The target is a DUF2188 domain-containing protein: MGKNQHVTPHPSGGWQVKGEGNQKATKVTDTKQEAIDIARQIAKNQGSELIIHGKDGKIQSKDSHGNDPFPPKG

The starting binder is a nanobody, numbered sequentially along its chain: QVQLVESGGGLVQAGGSLRLSCAASGSIDYIHAMGWYRQAPGKERELVAAISFSERTYYADSVKGRFTISRDNAKNTVYLQMNSLKPEDTAVYYCNFEIYNDDVPPYEPGNYWGKGTPVTVSS

The two are predicted to dock like this:
């Protein structure tokens, strides 16, 4: 079972894909959607979760493989 | 600012098919959720189908097996393929996106709606 994949802001600008607990990014991208696409594929391939953060560090989206409520009834 | 534009609605005979599209433009970092709602005259708006950032899908019981939702992240577009249409599918269809933009604090999502596209299914 692989590590959960996080999409976070990169310190030098842009966005990074990083395995949970790792010091270094697996990939750095210019756009958030690019990072998300990469991280989604890694998480899917290894059966781990995808976690997307905002620039404030707060979690915006978390894929728990069907356990997340969505879409909320409006 | 974000704008959503639906297309693909119209008049179709029962048993027919339509494909709805909804594209978002503006300042978007990513779209958490895309969905289709519909509202028939005199009824409450109801969720028809939704697709998440991880491409999980939801369908209302009344449309399962007949409708298919998909998304194209490169174009910020959601599609609804509607097959085997019935007169009870007659409604105005609205797209709804939950969109994040990390350029402006507090980095919370916005909910955006299209203007609606009418679908009429005749018998």
């Amino acid at each position: 079972m692989g590590k959960n994949q996080h999409v976070t802001p990169h310190p030098s600008g842009g966005w990074q894909v990083k395995g949970e607990g790792n010091q270094k990014a697996t990939k750095v991208t210019d756009t958030k959607q690019e990072a998300i696409d990469i991280a989604r594929q890694i998480a899917k391939n290894q059966g781990s979760e995808l976690i997307i953060h905002g620039k404030d560090g707060k979690i915006q989206s978390k894929d728990s493989h069907g356990n997340d409520p969505f879409p909320p009834k409006g | 600012q974000v704008q959503l534009v639906e297309s693909g609605g119209g008049l179709v005979q029962a048993g027919g098919s339509l494909r709805l599209s909804c594209a978002a433009s503006g300042s978007i970092d990513y779209i958490h959720a895309m969905g289709w709602y519909r509202q028939a005259p005199g009824k409450e708006r109801e969720l028809v189908a939704a697709i998440s950032f991880s491409e999980r899908t939801y369908y209302a019981d009344s449309v399962k097996g007949r409708f298919t939702i998909s998304r194209d992240n490169a174009k910020n577009t959601v599609y609804l393929q509607m097959n085997s249409l019935k007169p009870e599918d007659t409604a105005v269809y609205y797209c709804n996106f939950e969109i994040y933009n990390d350029d402006v604090p507090p980095y919370e999502p916005g909910n955006y709606w299209g203007k609606g596209t009418p679908v009429t299914v005749s018998s």

All structures and outcomes here are computed predictions and may not reflect real binding.

## H32D+Y58W

The binder's H32, in CDR1, touches and hydrogen-bonds to target S61, while its Y58, in CDR2, rests on target P71. Does H32D+Y58W reduce predicted affinity?

No, it raises it, and this design becomes the current lead. D32 keeps the hydrogen bond, W58 covers both F70 and P71, and binder Y30 now also leans on S61. The larger ring may suit that nonpolar patch, but neither mutation can be credited alone.

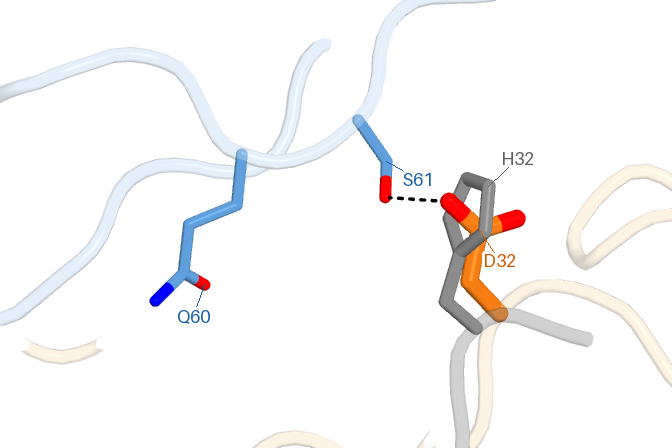
H32D near target Q60 and S61, with the old side chain gray, the new one orange and target residues blue. Here and below, any dashes link polar atoms that lie close in one sampled model; the text goes by what most predictions agree on, which may be fewer bonds.

## R56L

In the current lead, CDR2's R56 forms a salt bridge with target D63. Does R56L make a weaker binder?

Yes, it is predicted to be weaker, and the model finds no reliable pose. Leucine cannot pair with aspartate, so the missing charge is a likely cause.

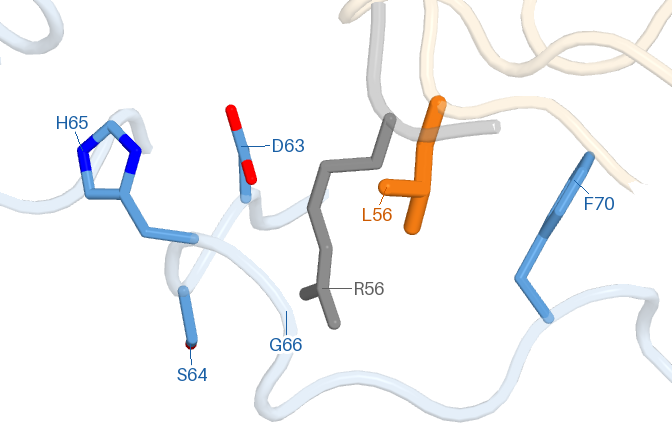
R56L with target D63, G66 and F70.

## D102Y

CDR3's D102 touches target W15, K32 and K55, forming a salt bridge with K32 and a hydrogen bond with Q60. What does D102Y do to predicted affinity?

It lowers it sharply, leaving the binding position uncertain. A small acid fits well beside two lysines, whereas tyrosine removes the charge and probably crowds the site.

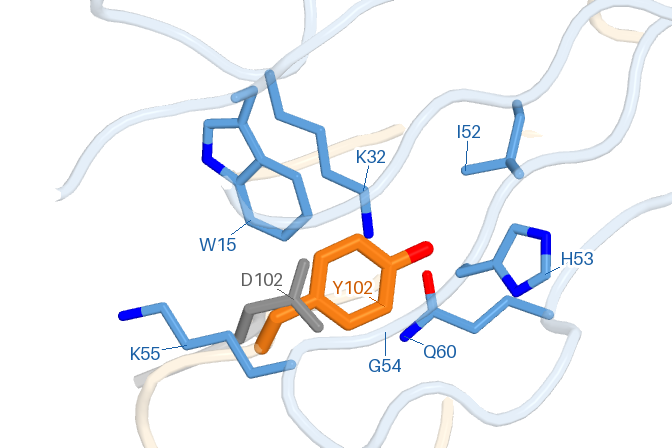
D102Y, overlaid on the earlier design's pose, with target W15, K32, K55 and Q60.

## Y30D+I31N

In CDR1, Y30 lies against target K32, I36, I52, Q60 and S61, hydrogen-bonding to the last two. Its neighbor I31 only grazes target Q33. Does Y30D+I31N reduce predicted affinity?

Yes, severely, and no dependable pose emerges. Losing the well-connected tyrosine is the obvious suspect, though I31N may contribute.

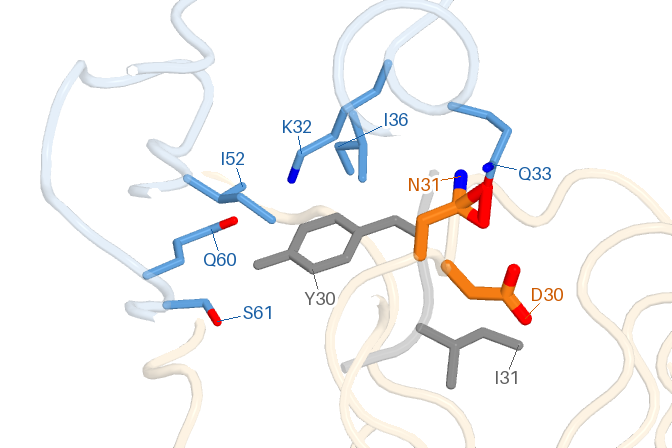
Y30D+I31N with target K32, Q33, I36, I52, Q60 and S61.

## D32N+A33P

The binder's D32 hydrogen-bonds to target S61, and A33, also in CDR1, makes no consistent contact. Does D32N+A33P weaken binding?

Yes, the prediction is far weaker, with no trustworthy placement. Proline could distort the loop, or the lost charge could matter; this design cannot separate the two.

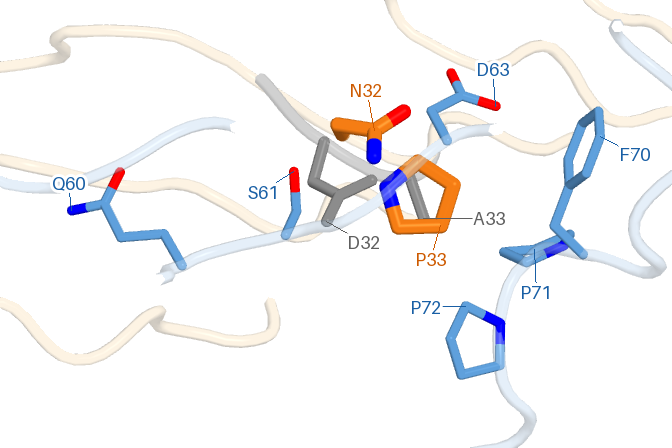
D32N+A33P with target S61, D63, F70 and P71.

## S52N

CDR2's S52 sits against target F70. What does S52N do to predicted affinity?

It raises it substantially, so S52N joins the current lead. N52 still sits against F70, and the contacts alone don't explain the gain. Its longer amide may offer extra hydrogen-bonding options.

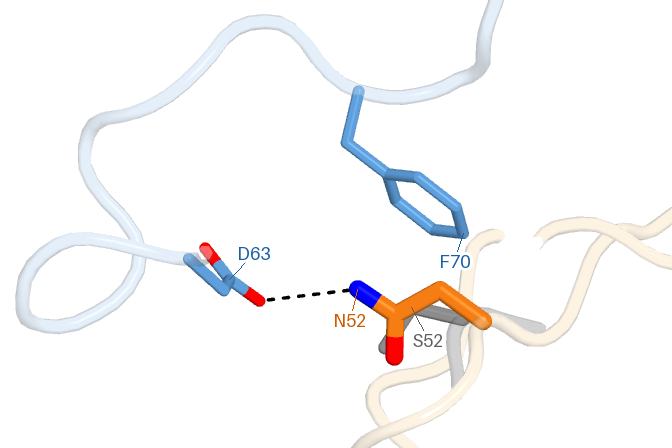
S52N with target D63 and F70.

## Y30F

The binder's Y30 touches target K32, I36 and I52 and hydrogen-bonds to Q60 and S61. Does Y30F, which removes only the hydroxyl, reduce predicted affinity?

Yes, by a wide margin. F30 keeps most of the packing but loses both hydrogen bonds and its contact with Q60, while binder D29 slips off K32. The hydroxyl appears to anchor the ring to the target's strand.

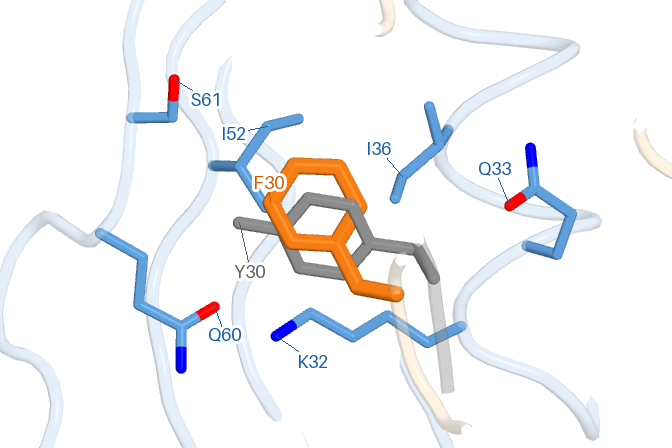
Y30F with target K32, I36, I52, Q60 and S61.

## F53L

CDR2's F53 nestles among target L50, I52, S61, K62 and D63. Does F53L make a weaker binder?

Yes, a much weaker one in the model. L53 instead touches I36 and makes a backbone hydrogen bond with R40, and binder Y30 loses its hold on S61 and its packing against Q60. A broad, flat ring probably covers these strands in a way leucine cannot.

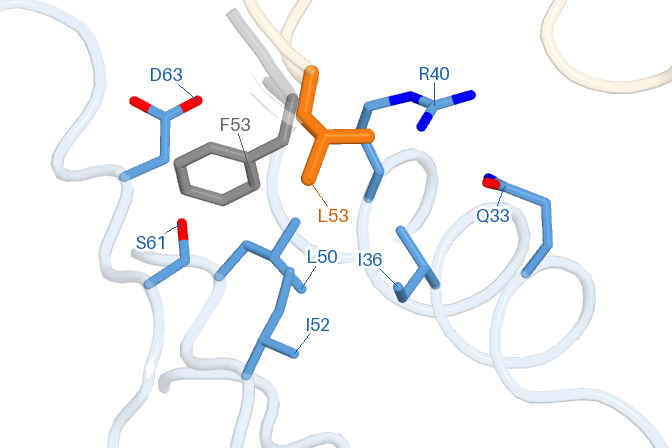
F53L with target I36, R40, L50, I52, S61 and D63.

## E55L

CDR2's E55 lies along target R40 and forms a salt bridge with it. What does E55L do to predicted affinity?

It leaves it about the same, and the current lead stands. L55 still touches R40, and binder R56 gains packing against D63. The salt bridge may be worth little, or the packing may compensate.

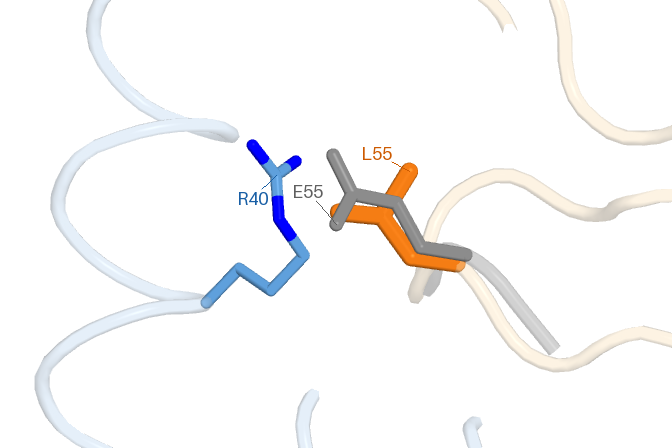
E55L with target R40.

## A50L

CDR2's A50 touches target F70 and P71. Does A50L reduce predicted affinity?

No, it barely changes, and the mutation is not kept. The leucine touches the same pair, while binder framework residue L47 loses P71. The added bulk may simply trade one contact for another.

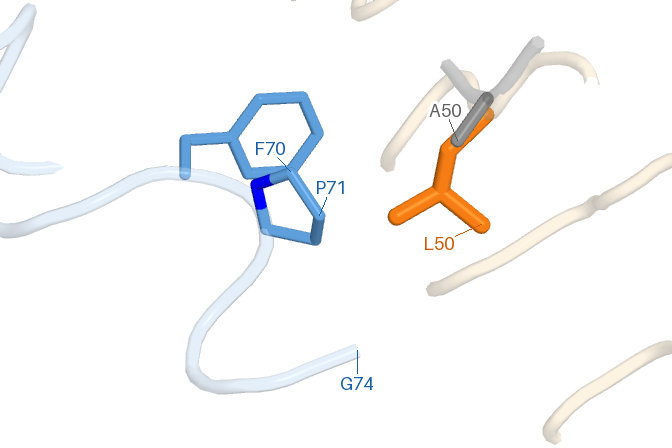
A50L with target F70, P71 and G74.

## D29Y

CDR1's D29 rests against target K32. Does D29Y weaken binding?

Yes, it is predicted to be far weaker, and the model cannot settle on a pose. The aspartate's charge may complement the lysine, or the ring may be too large here.

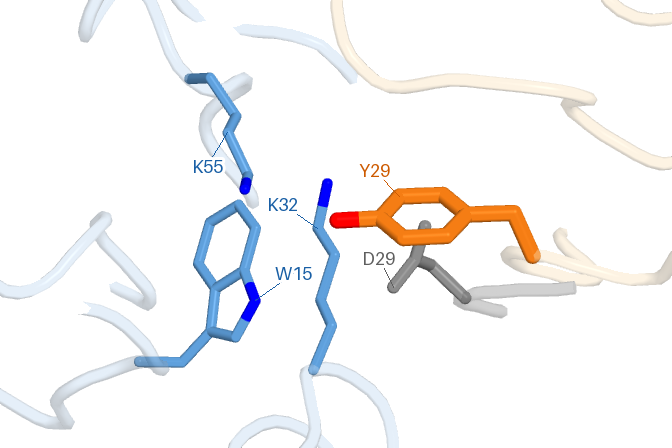
D29Y with target W15, K32 and K55.

## D29S+F53L

The binder's D29 touches target K32, and its F53 covers target L50, I52 and S61 through D63. What does D29S+F53L do to predicted affinity?

It lowers it greatly. S29 only brushes K32 and Q33, L53 shifts to I36, and binder Y30 again loosens from Q60 and S61. F53L alone causes a large drop too, so serine offers no rescue and its own effect is unclear.

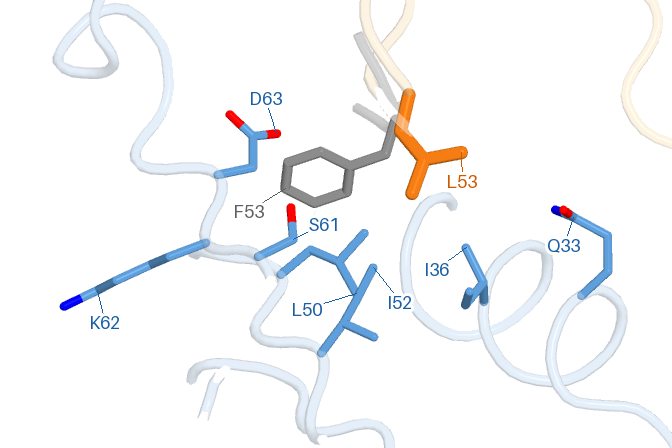
F53L with target I36, L50, I52, S61, K62 and D63.

## I51V

CDR2's I51 makes only glancing contact with target F70. Does I51V reduce predicted affinity?

No, it stays about level, and the current lead is retained. V51 is just as peripheral, which probably makes the trim harmless. Binder Y37 gains a hydrogen bond to the backbone of target G74, with no evident benefit.

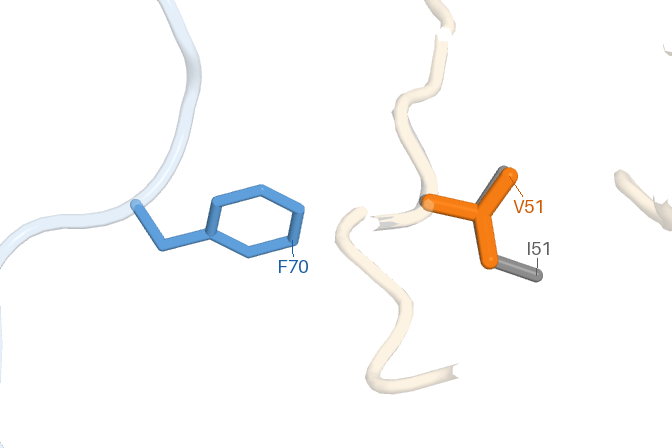
I51V with target F70.

## D29F

The binder's D29 lies beside target K32. Does D29F make a weaker binder?

Yes, predicted binding falls steeply, with no convincing pose. Phenylalanine fares like tyrosine, which points to ring bulk or lost charge rather than tyrosine's hydroxyl.

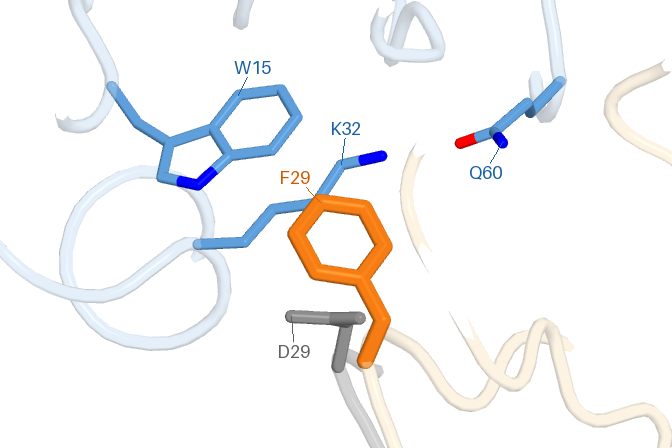
D29F, overlaid on the earlier design's pose, with target W15, K32 and Q60.

## A33Y

CDR1's A33 has no lasting contact with the target. What does A33Y do to predicted affinity?

It raises it, and A33Y enters the current lead. Y33 reaches target F70, likely adding useful ring-against-ring packing where alanine is too short.

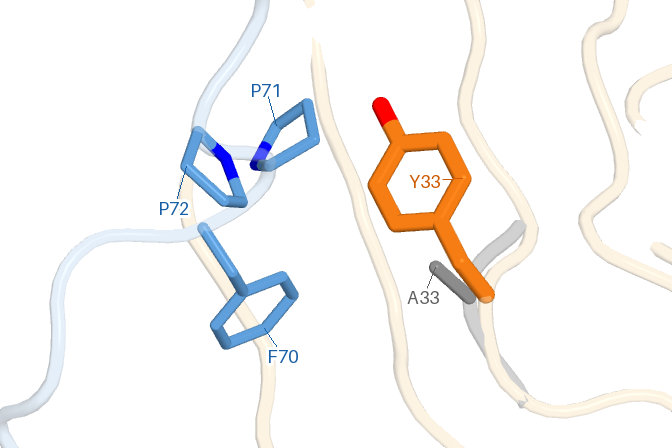
A33Y with target F70, P71 and P72.

## P106N

CDR3's P106 just skims target D56. Does P106N reduce predicted affinity?

No, it is essentially unchanged, so the mutation is left out. N106 makes no persistent contact, though binder D103 picks up a salt bridge with target K55. This position seems to contribute little directly.

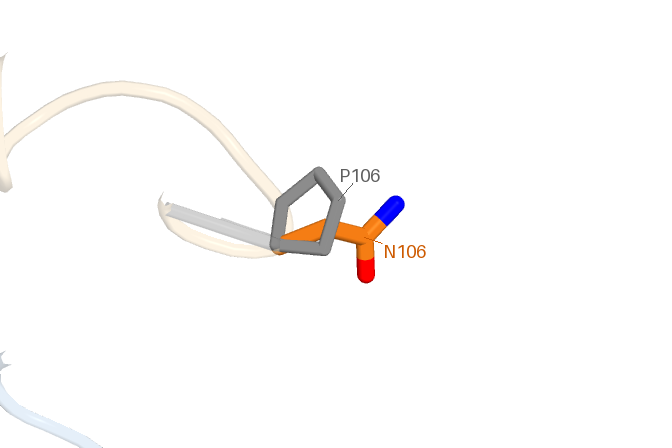
P106N, with no target residue close enough to draw.

## What this target wants

The best design carries H32D+Y58W+S52N+A33Y: QVQLVESGGGLVQAGGSLRLSCAASGSIDYIDYMGWYRQAPGKERELVAAINFSERTWYADSVKGRFTISRDNAKNTVYLQMNSLKPEDTAVYYCNFEIYNDDVPPYEPGNYWGKGTPVTVSS

It is predicted to bind far better than the start, with moderate confidence in the modelled interface.

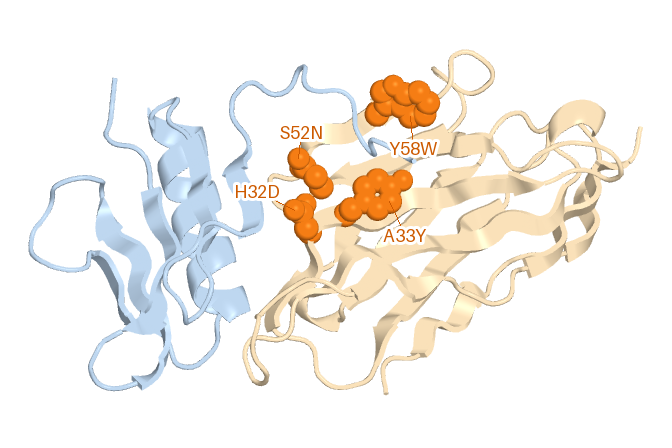
The final complex, with the target pale blue, the binder pale orange and the changed side chains as orange spheres.

The predictions favor two aromatic anchors on the target's strands: tyrosine at binder position 30, hydrogen-bonding to Q60 and S61, and phenylalanine at 53, covering L50 and I52. They also favor rings around target F70, supplied by binder Y33 and W58, although W58 is tested only together with D32, which bonds to S61.

Among the binder's polar residues, the model prefers aspartates at 29 and 102 beside target K32, arginine at 56 opposite target D63, and asparagine at 52, which also hydrogen-bonds to D63 in the final complex. Binder Y100 and Y107 contact target Q60 but remain untested, while positions 50, 51, 55 and 106 tolerate the substitutions tried without gaining from them.

The predictions argue against rings at binder positions 29 and 102, leucine at 53 or 56, the D32N+A33P pair, and even the loss of Y30's hydroxyl.